The starting design was an 87-residue helical minibinder, set against a hydrogenase maturation protease from Rhodospirillaceae.

Target sequence: MRREEASPLLVIGVGNAWRHDDGAGPAVAERLAERVATLILPGEGTELLEAWREADRVIVVDAMQSGAPVGTVRRFDALEAPLPARSFPHLSHSFGLPEAVEMARLLGGLPRELTVFGIEAGDLSFGRGLGPDVADAVGRLAGEIMER

Starting binder sequence: KERKIREYKKKNRKLEKKLDKVVARDLKTPEQVEKSAMEIRAIAQKIIALAQKYKKDVDLNPKELREFLRMLKIALQKIKNWPKENN

Predicted complex (target, then binder):
Amino acid sequence: MRREEASPLLVIGVGNAWRHDDGAGPAVAERLAERVATLILPGEGTELLEAWREADRVIVVDAMQSGAPVGTVRRFDALEAPLPARSFPHLSHSFGLPEAVEMARLLGGLPRELTVFGIEAGDLSFGRGLGPDVADAVGRLAGEIMER
Amino acid sequence: KERKIREYKKKNRKLEKKLDKVVARDLKTPEQVEKSAMEIRAIAQKIIALAQKYKKDVDLNPKELREFLRMLKIALQKIKNWPKENN
Repeated sequence: MRREEASPLLVIGVGNAWRHDDGAGPAVAERLAERVATLILPGEGTELLEAWREADRVIVVDAMQSGAPVGTVRRFDALEAPLPARSFPHLSHSFGLPEAVEMARLLGGLPRELTVFGIEAGDLSFGRGLGPDVADAVGRLAGEIMER
Repeated sequence: KERKIREYKKKNRKLEKKLDKVVARDLKTPEQVEKSAMEIRAIAQKIIALAQKYKKDVDLNPKELREFLRMLKIALQKIKNWPKENN
């Protein structure tokens, strides 16, 4: 199974670049676009399900709000446990990343590897540009992913 | 047990009916759109939780969950397109 049309690493940046720190995921994906397969998605769960349906190894990068210091990066193995849904707020979405992961688990459609990185957001108001702590986290995480 | 299958199907049907009502709702204001998005999320979370709760007792039918996803996609597309259709 793994030897047919083997999928390389797919990095999905989730978020909205017009909401300041919610652009963190897209920014990571943009930094990696010359080196790995990438997608940028707004985070709507049916689109996520479609995007990783045929993918083998997937990294998702999304903004989170958990009370940690802004720019904190957390890693989740989505195959092992549900994401902490309260930490991945859905400002404009009703069916998002945590729900998509659980639906894929129920349907047997999870990738062989599904890693989620959350970057703690500080400012999610309308506007472009990442705060300095988030921008630093984006750079560090993109470098870490590139070394994989 | 057979009783758990009936419980699951009954509860799942109620949630699907709730989603049908949200999909059919005529949205006229930004506040109504936001409320509908929140209701869709709550319904989706409940359907997932219900399926997870009964997974070991019920042979979950993938067609039912896929139909739910189809309804979700329709509902979410309506919300996504609302500003363009009311501009």

All structures and binding changes described here were computational predictions rather than experimental observations.

The binder lay with its second and third helices across a largely hydrophobic patch. Helix 2 placed A44, I48 and A51 against the target's F95, M103 and L106, while its R41, Q45 and Q52 made polar contacts with the target's E99 and E102. Helix 3 laid L65, F68, L69 and L72 over the target's T46, L49, F95, M103 and L107, and its K73 and K80 formed salt bridges with the target's E50 and E47.

The first design, E7K+K56R, ranked higher than the start. Neither position touched the target steadily before or after, although the binder's K55 gained a hydrogen bond to the backbone of target L106. The added positive charge may have suited this acidic site, but direct contacts at these positions did not explain the gain. Both mutations were carried forward.

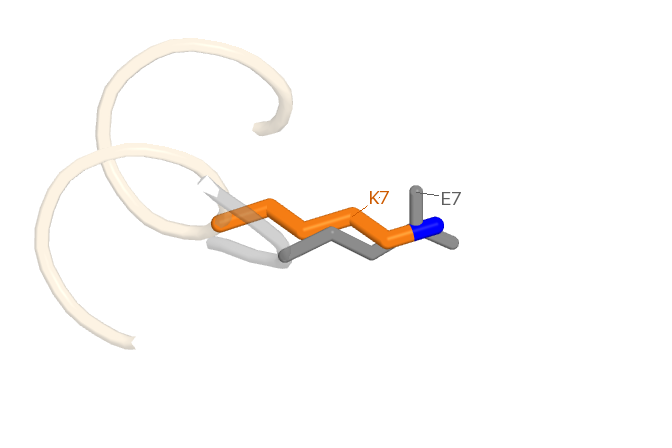
E7K is shown with no target residue near enough to draw; in the close-ups, old side chains are gray, new ones orange and target residues blue. The close-ups each come from a single predicted structure, whose polar contacts are dashed; some don't hold up in repeat predictions, and the text doesn't count them.

With L69Q, the modelled interaction got weaker than in the best design so far. In helix 3, leucine had packed against the target's L49 and M103, whereas glutamine reached only L49. The binder's L65 also lost M103, and the K55 hydrogen bond disappeared. In this pose, a polar amide was probably a poor cover for hydrophobic surface.

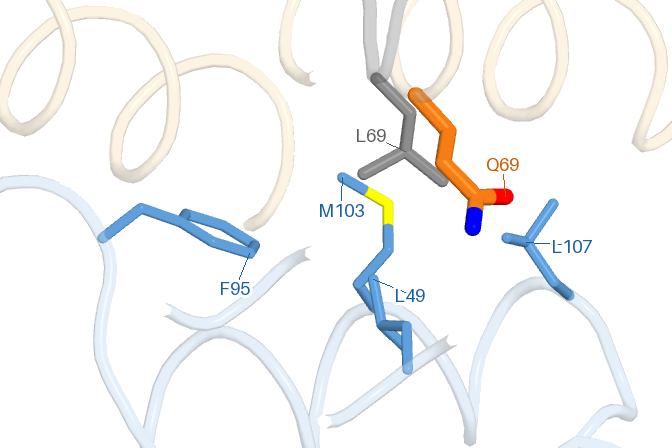
L69Q is shown with target L49, F95, M103 and L107.

E34H+L69Q ranked far lower. Glutamine again gave up target M103, and the histidine in helix 2 only grazed target H93. The binder's R41 and Q52 lost packing against the target's E99 and L106, and new contacts from its R66 and K73 evidently did not compensate.

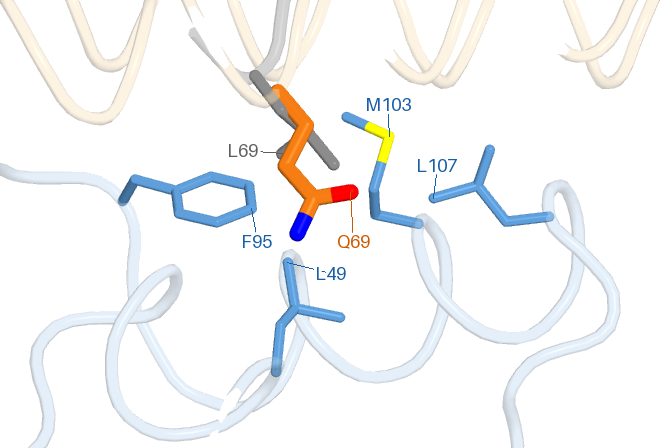
L69Q appears beside target L49, F95, M103 and L107.

I40N was predicted to be damaging. This helix 2 isoleucine had no steady target contact in the best design so far, and asparagine merely brushed target S94. Yet the pose shifted, and the binder's A44, I48 and L65 lost contact with the target's F95, L106 and M103, respectively. Isoleucine may have helped hold the helices in position.

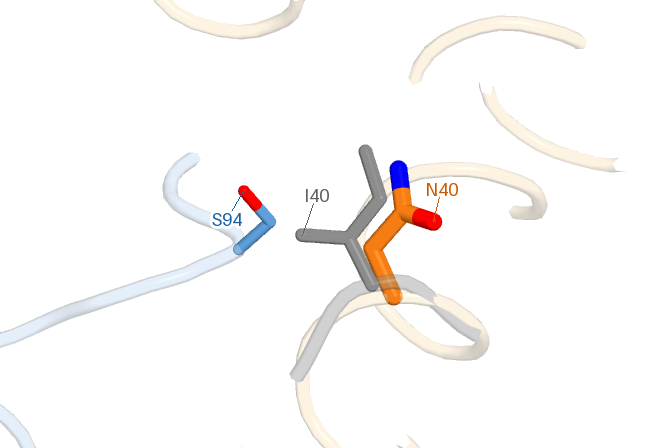
I40N is drawn next to target S94.

A44D+L65N+L72I+L76R ranked far lower, and the binder could no longer be placed reliably. Its A44, L72 and L76 had all touched target F95, while L65 had covered the target's M103, L106 and L107. Bringing charged and polar groups onto this surface was a likely cause, though no one mutation could be blamed.

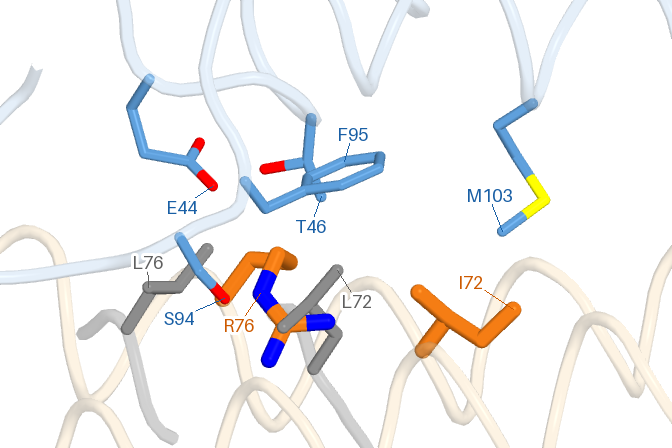
L76R and L72I are shown with target E44, T46, S94, F95 and M103.

For N12H+L69Q+K73R+P83A, the modelled interaction became much weaker. Positions 12 and 83 stayed clear of the target, and arginine kept lysine's packing on target T46 and salt bridge to target E50. Glutamine once more lost target M103, as did the binder's L65. A new salt bridge from binder K80 to target E44 did not rescue the design.

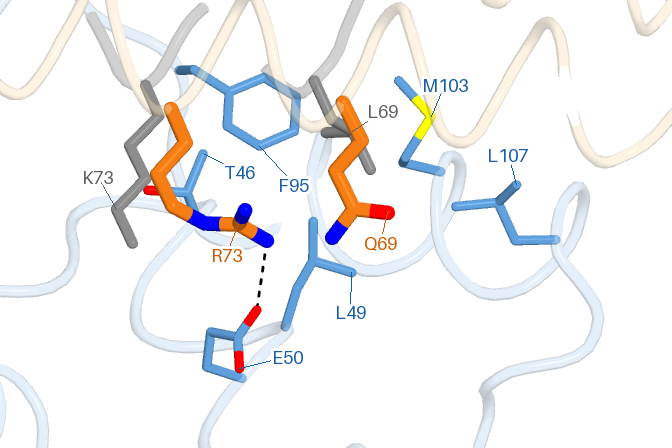
L69Q and K73R are shown with target T46, L49, E50, F95, M103 and L107.

L65M was predicted to be severely damaging. Leucine in helix 3 had touched the target's M103, L106 and L107, but methionine kept only L107, and the binder's K55 lost its hydrogen bond. Both side chains are hydrophobic, so the branched shape of leucine probably mattered in this pose.

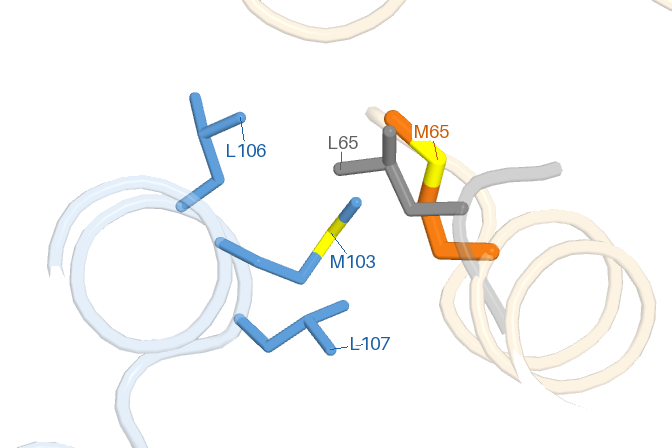
L65M appears with target M103, L106 and L107.

V23A+Y54L+L69Q+K73R was predicted to be advantageous. The binder settled into a different pose, in which Q69 hydrogen-bonded to the backbone of target L106 and packed against target L107. R73 also lay against L107, giving up the salt bridge to target E50. The binder's F68 and L72 gained target L106, and L72 gained M103, although A44 lost target F95.

Glutamine, costly in the old pose, now had a partner for its amide. Positions 23 and 54 never touched the target steadily, but changing them may have reshaped the binder enough to favor the new pose. No design tested either alone, and all four mutations were carried forward.

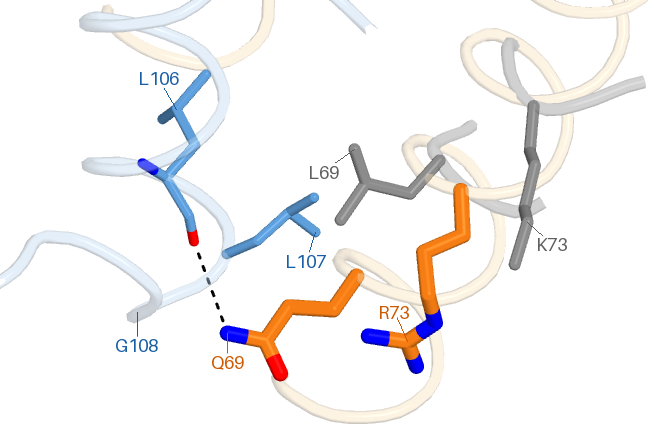
L69Q and K73R are shown with target L106, L107 and G108, the old binder overlaid on the new pose.

K55D+Q69F+L72V+R73Y ranked far below this new best design so far, and its placement was uncertain. Phenylalanine could not make Q69's hydrogen bond, and valine shortened a side chain that had spanned the target's M103, L106 and L107. Either change might have contributed, as might the charge reversal at binder position 55 or the ring at 73.

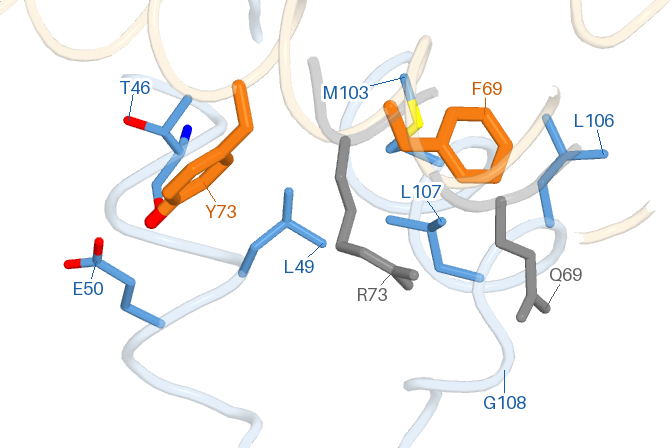
Q69F and R73Y, overlaid on the earlier pose, are shown with target T46, L49, E50, M103, L106, L107 and G108.

I48T+R73M was also predicted to be very damaging, leaving no dependable pose. In helix 2, I48 had packed against the target's E99, E102 and M103, and R73 had rested on target L107. The smaller, more polar threonine was the likelier culprit, since methionine could in principle pack much as arginine's long stem does.

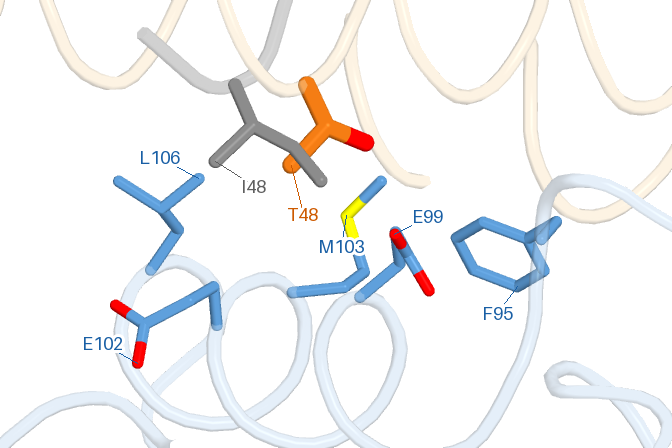
I48T is drawn with target F95, E99, E102, M103 and L106.

P83A made the modelled interaction stronger. Proline at the end of helix 3 had no steady target contact, whereas alanine packed against target E44, and the binder's A44 regained target F95. Removing proline's rigid ring may have let the helix end settle closer. The mutation had appeared earlier in an unfavorable combination, but tested alone in this background it helped, and it was kept.

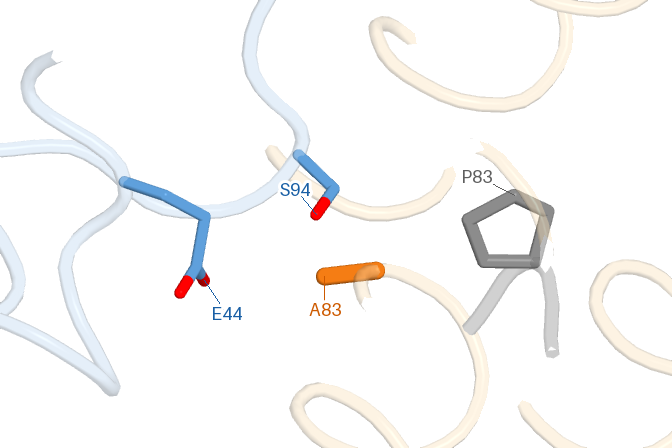
P83A is shown with target E44 and S94, the old binder overlaid on the new pose.

N61D+Q69L+R73K+A83P ranked far lower than the best design so far. Leucine and lysine still touched target L107, but leucine could not replace Q69's hydrogen bonds, which by then reached the backbone of both L106 and L107. Proline lost target E44, and the binder's K80 lost a salt bridge to target E50. The loop position 61 made no steady contact either way. Restoring the starting residues apparently did not suit the new pose.

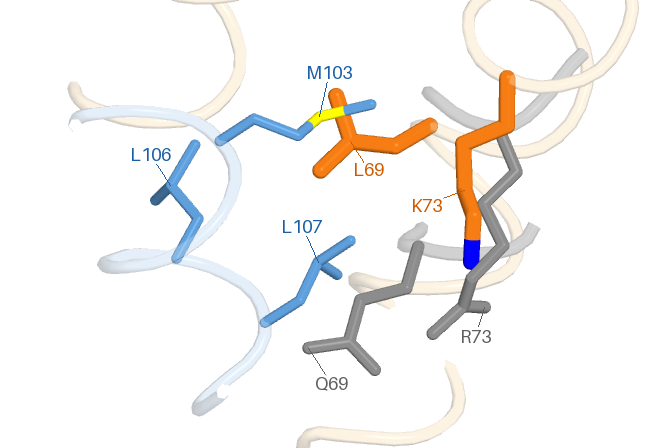
Q69L and R73K are shown with target M103, L106 and L107, the old binder overlaid on the new pose.

With A51E+L76K, the modelled interaction got much weaker and no reliable pose emerged. The binder's A51 had sat against target L106, and L76 had covered the target's T46, L49, F95 and M103. Both mutations put a charge on mostly hydrophobic surface, where the cost of shedding water would probably go unpaid.

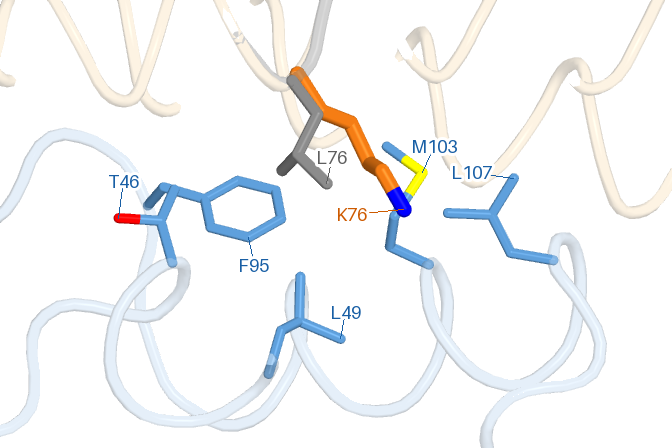
L76K, overlaid on the earlier pose, is shown with target T46, L49, F95, M103 and L107.

R41L+R73E was predicted to be tolerated, ranking about level, and was not kept. Leucine lost R41's salt bridge to target E99 and its hydrogen bonds with target H90 and S94, but still packed against all three. Glutamate, like arginine, lay against target L107. Unless the mutations offset each other, packing seemed to matter more than charge at these positions.

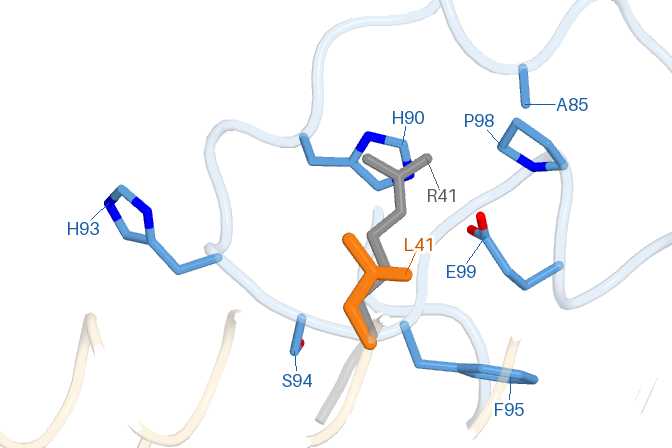
R41L appears with target A85, H90, H93, S94, F95, P98 and E99.

E34D+Q52V+Q69A+L76F was predicted to be highly damaging. Valine kept target L106 but lost Q52's hydrogen bond to target E102. Alanine lost Q69's backbone hydrogen bonds and hardly reached target L107, and phenylalanine lost L76's contact with target M103. Position 34 only skimmed target S92, as before. The binder's K55 regained its hydrogen bond, which evidently could not offset the combined losses.

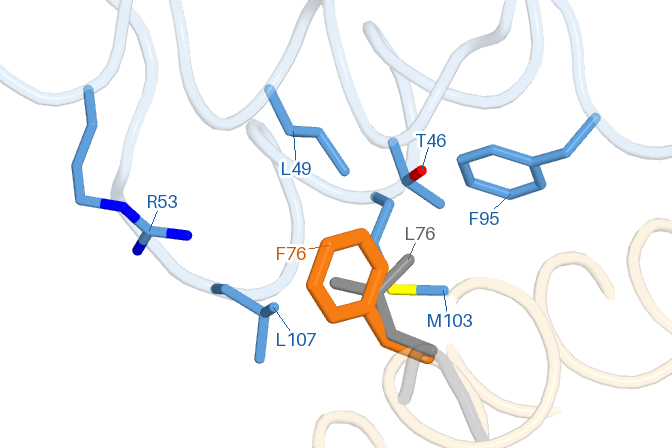
L76F is drawn with target T46, L49, R53, F95, M103 and L107.

A37P+K80Y ranked far lower. Proline still touched target S94, but it lacks the backbone NH needed within a helix and may have strained helix 2. Tyrosine kept K80's packing on target T46 while losing the salt bridge to target E50. The two effects could not be separated.

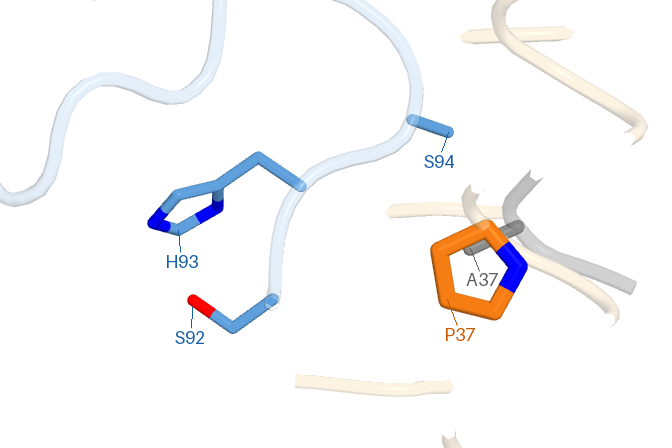
A37P is shown with target S92, H93 and S94.

The best design overall carried E7K+V23A+Y54L+K56R+L69Q+K73R+P83A. It ranked far higher than the start, and its interface was predicted with confidence.

Final binder sequence: KERKIRKYKKKNRKLEKKLDKVAARDLKTPEQVEKSAMEIRAIAQKIIALAQKLKRDVDLNPKELREFQRMLRIALQKIKNWAKENN

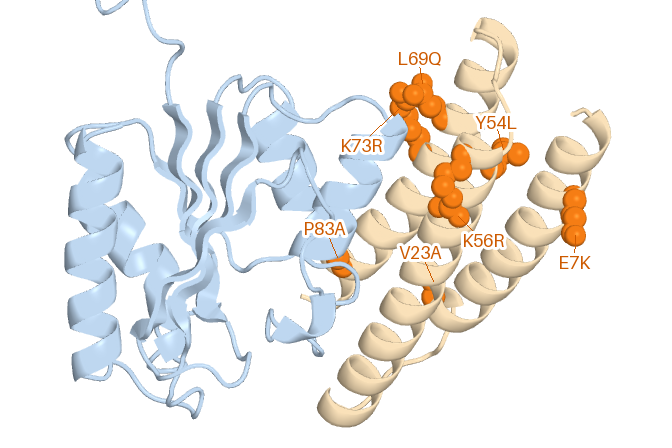
The final complex is shown with the target pale blue, the binder pale orange and the side chains changed from the start as orange spheres.

Taken together, the predictions favored close nonpolar cover of the target's L49, F95, M103, L106 and L107. The binder supplied this with small A44 and A51, branched I48, L72 and L76, and aromatic F68. Around that core, the favored design had Q45 and Q52 bonding to the target's E99 and E102, K80 pairing with target E50, and A83 meeting target E44. Position 69 depended on the pose: leucine did better over the target's L49 and M103, and glutamine when it could reach the backbone of L106 and L107. Binder positions 41 and 73 appeared more flexible, provided they still packed.

The predictions disfavored asparagine at binder position 40 and methionine at 65, both tested in the earlier pose, and proline at 83 in the later one. On the weaker evidence of combined mutations, they also argued against charges at 44, 51 and 76, smaller side chains at 48 and 72, proline within helix 2, and giving up the polar contacts of Q52, Q69 and K80.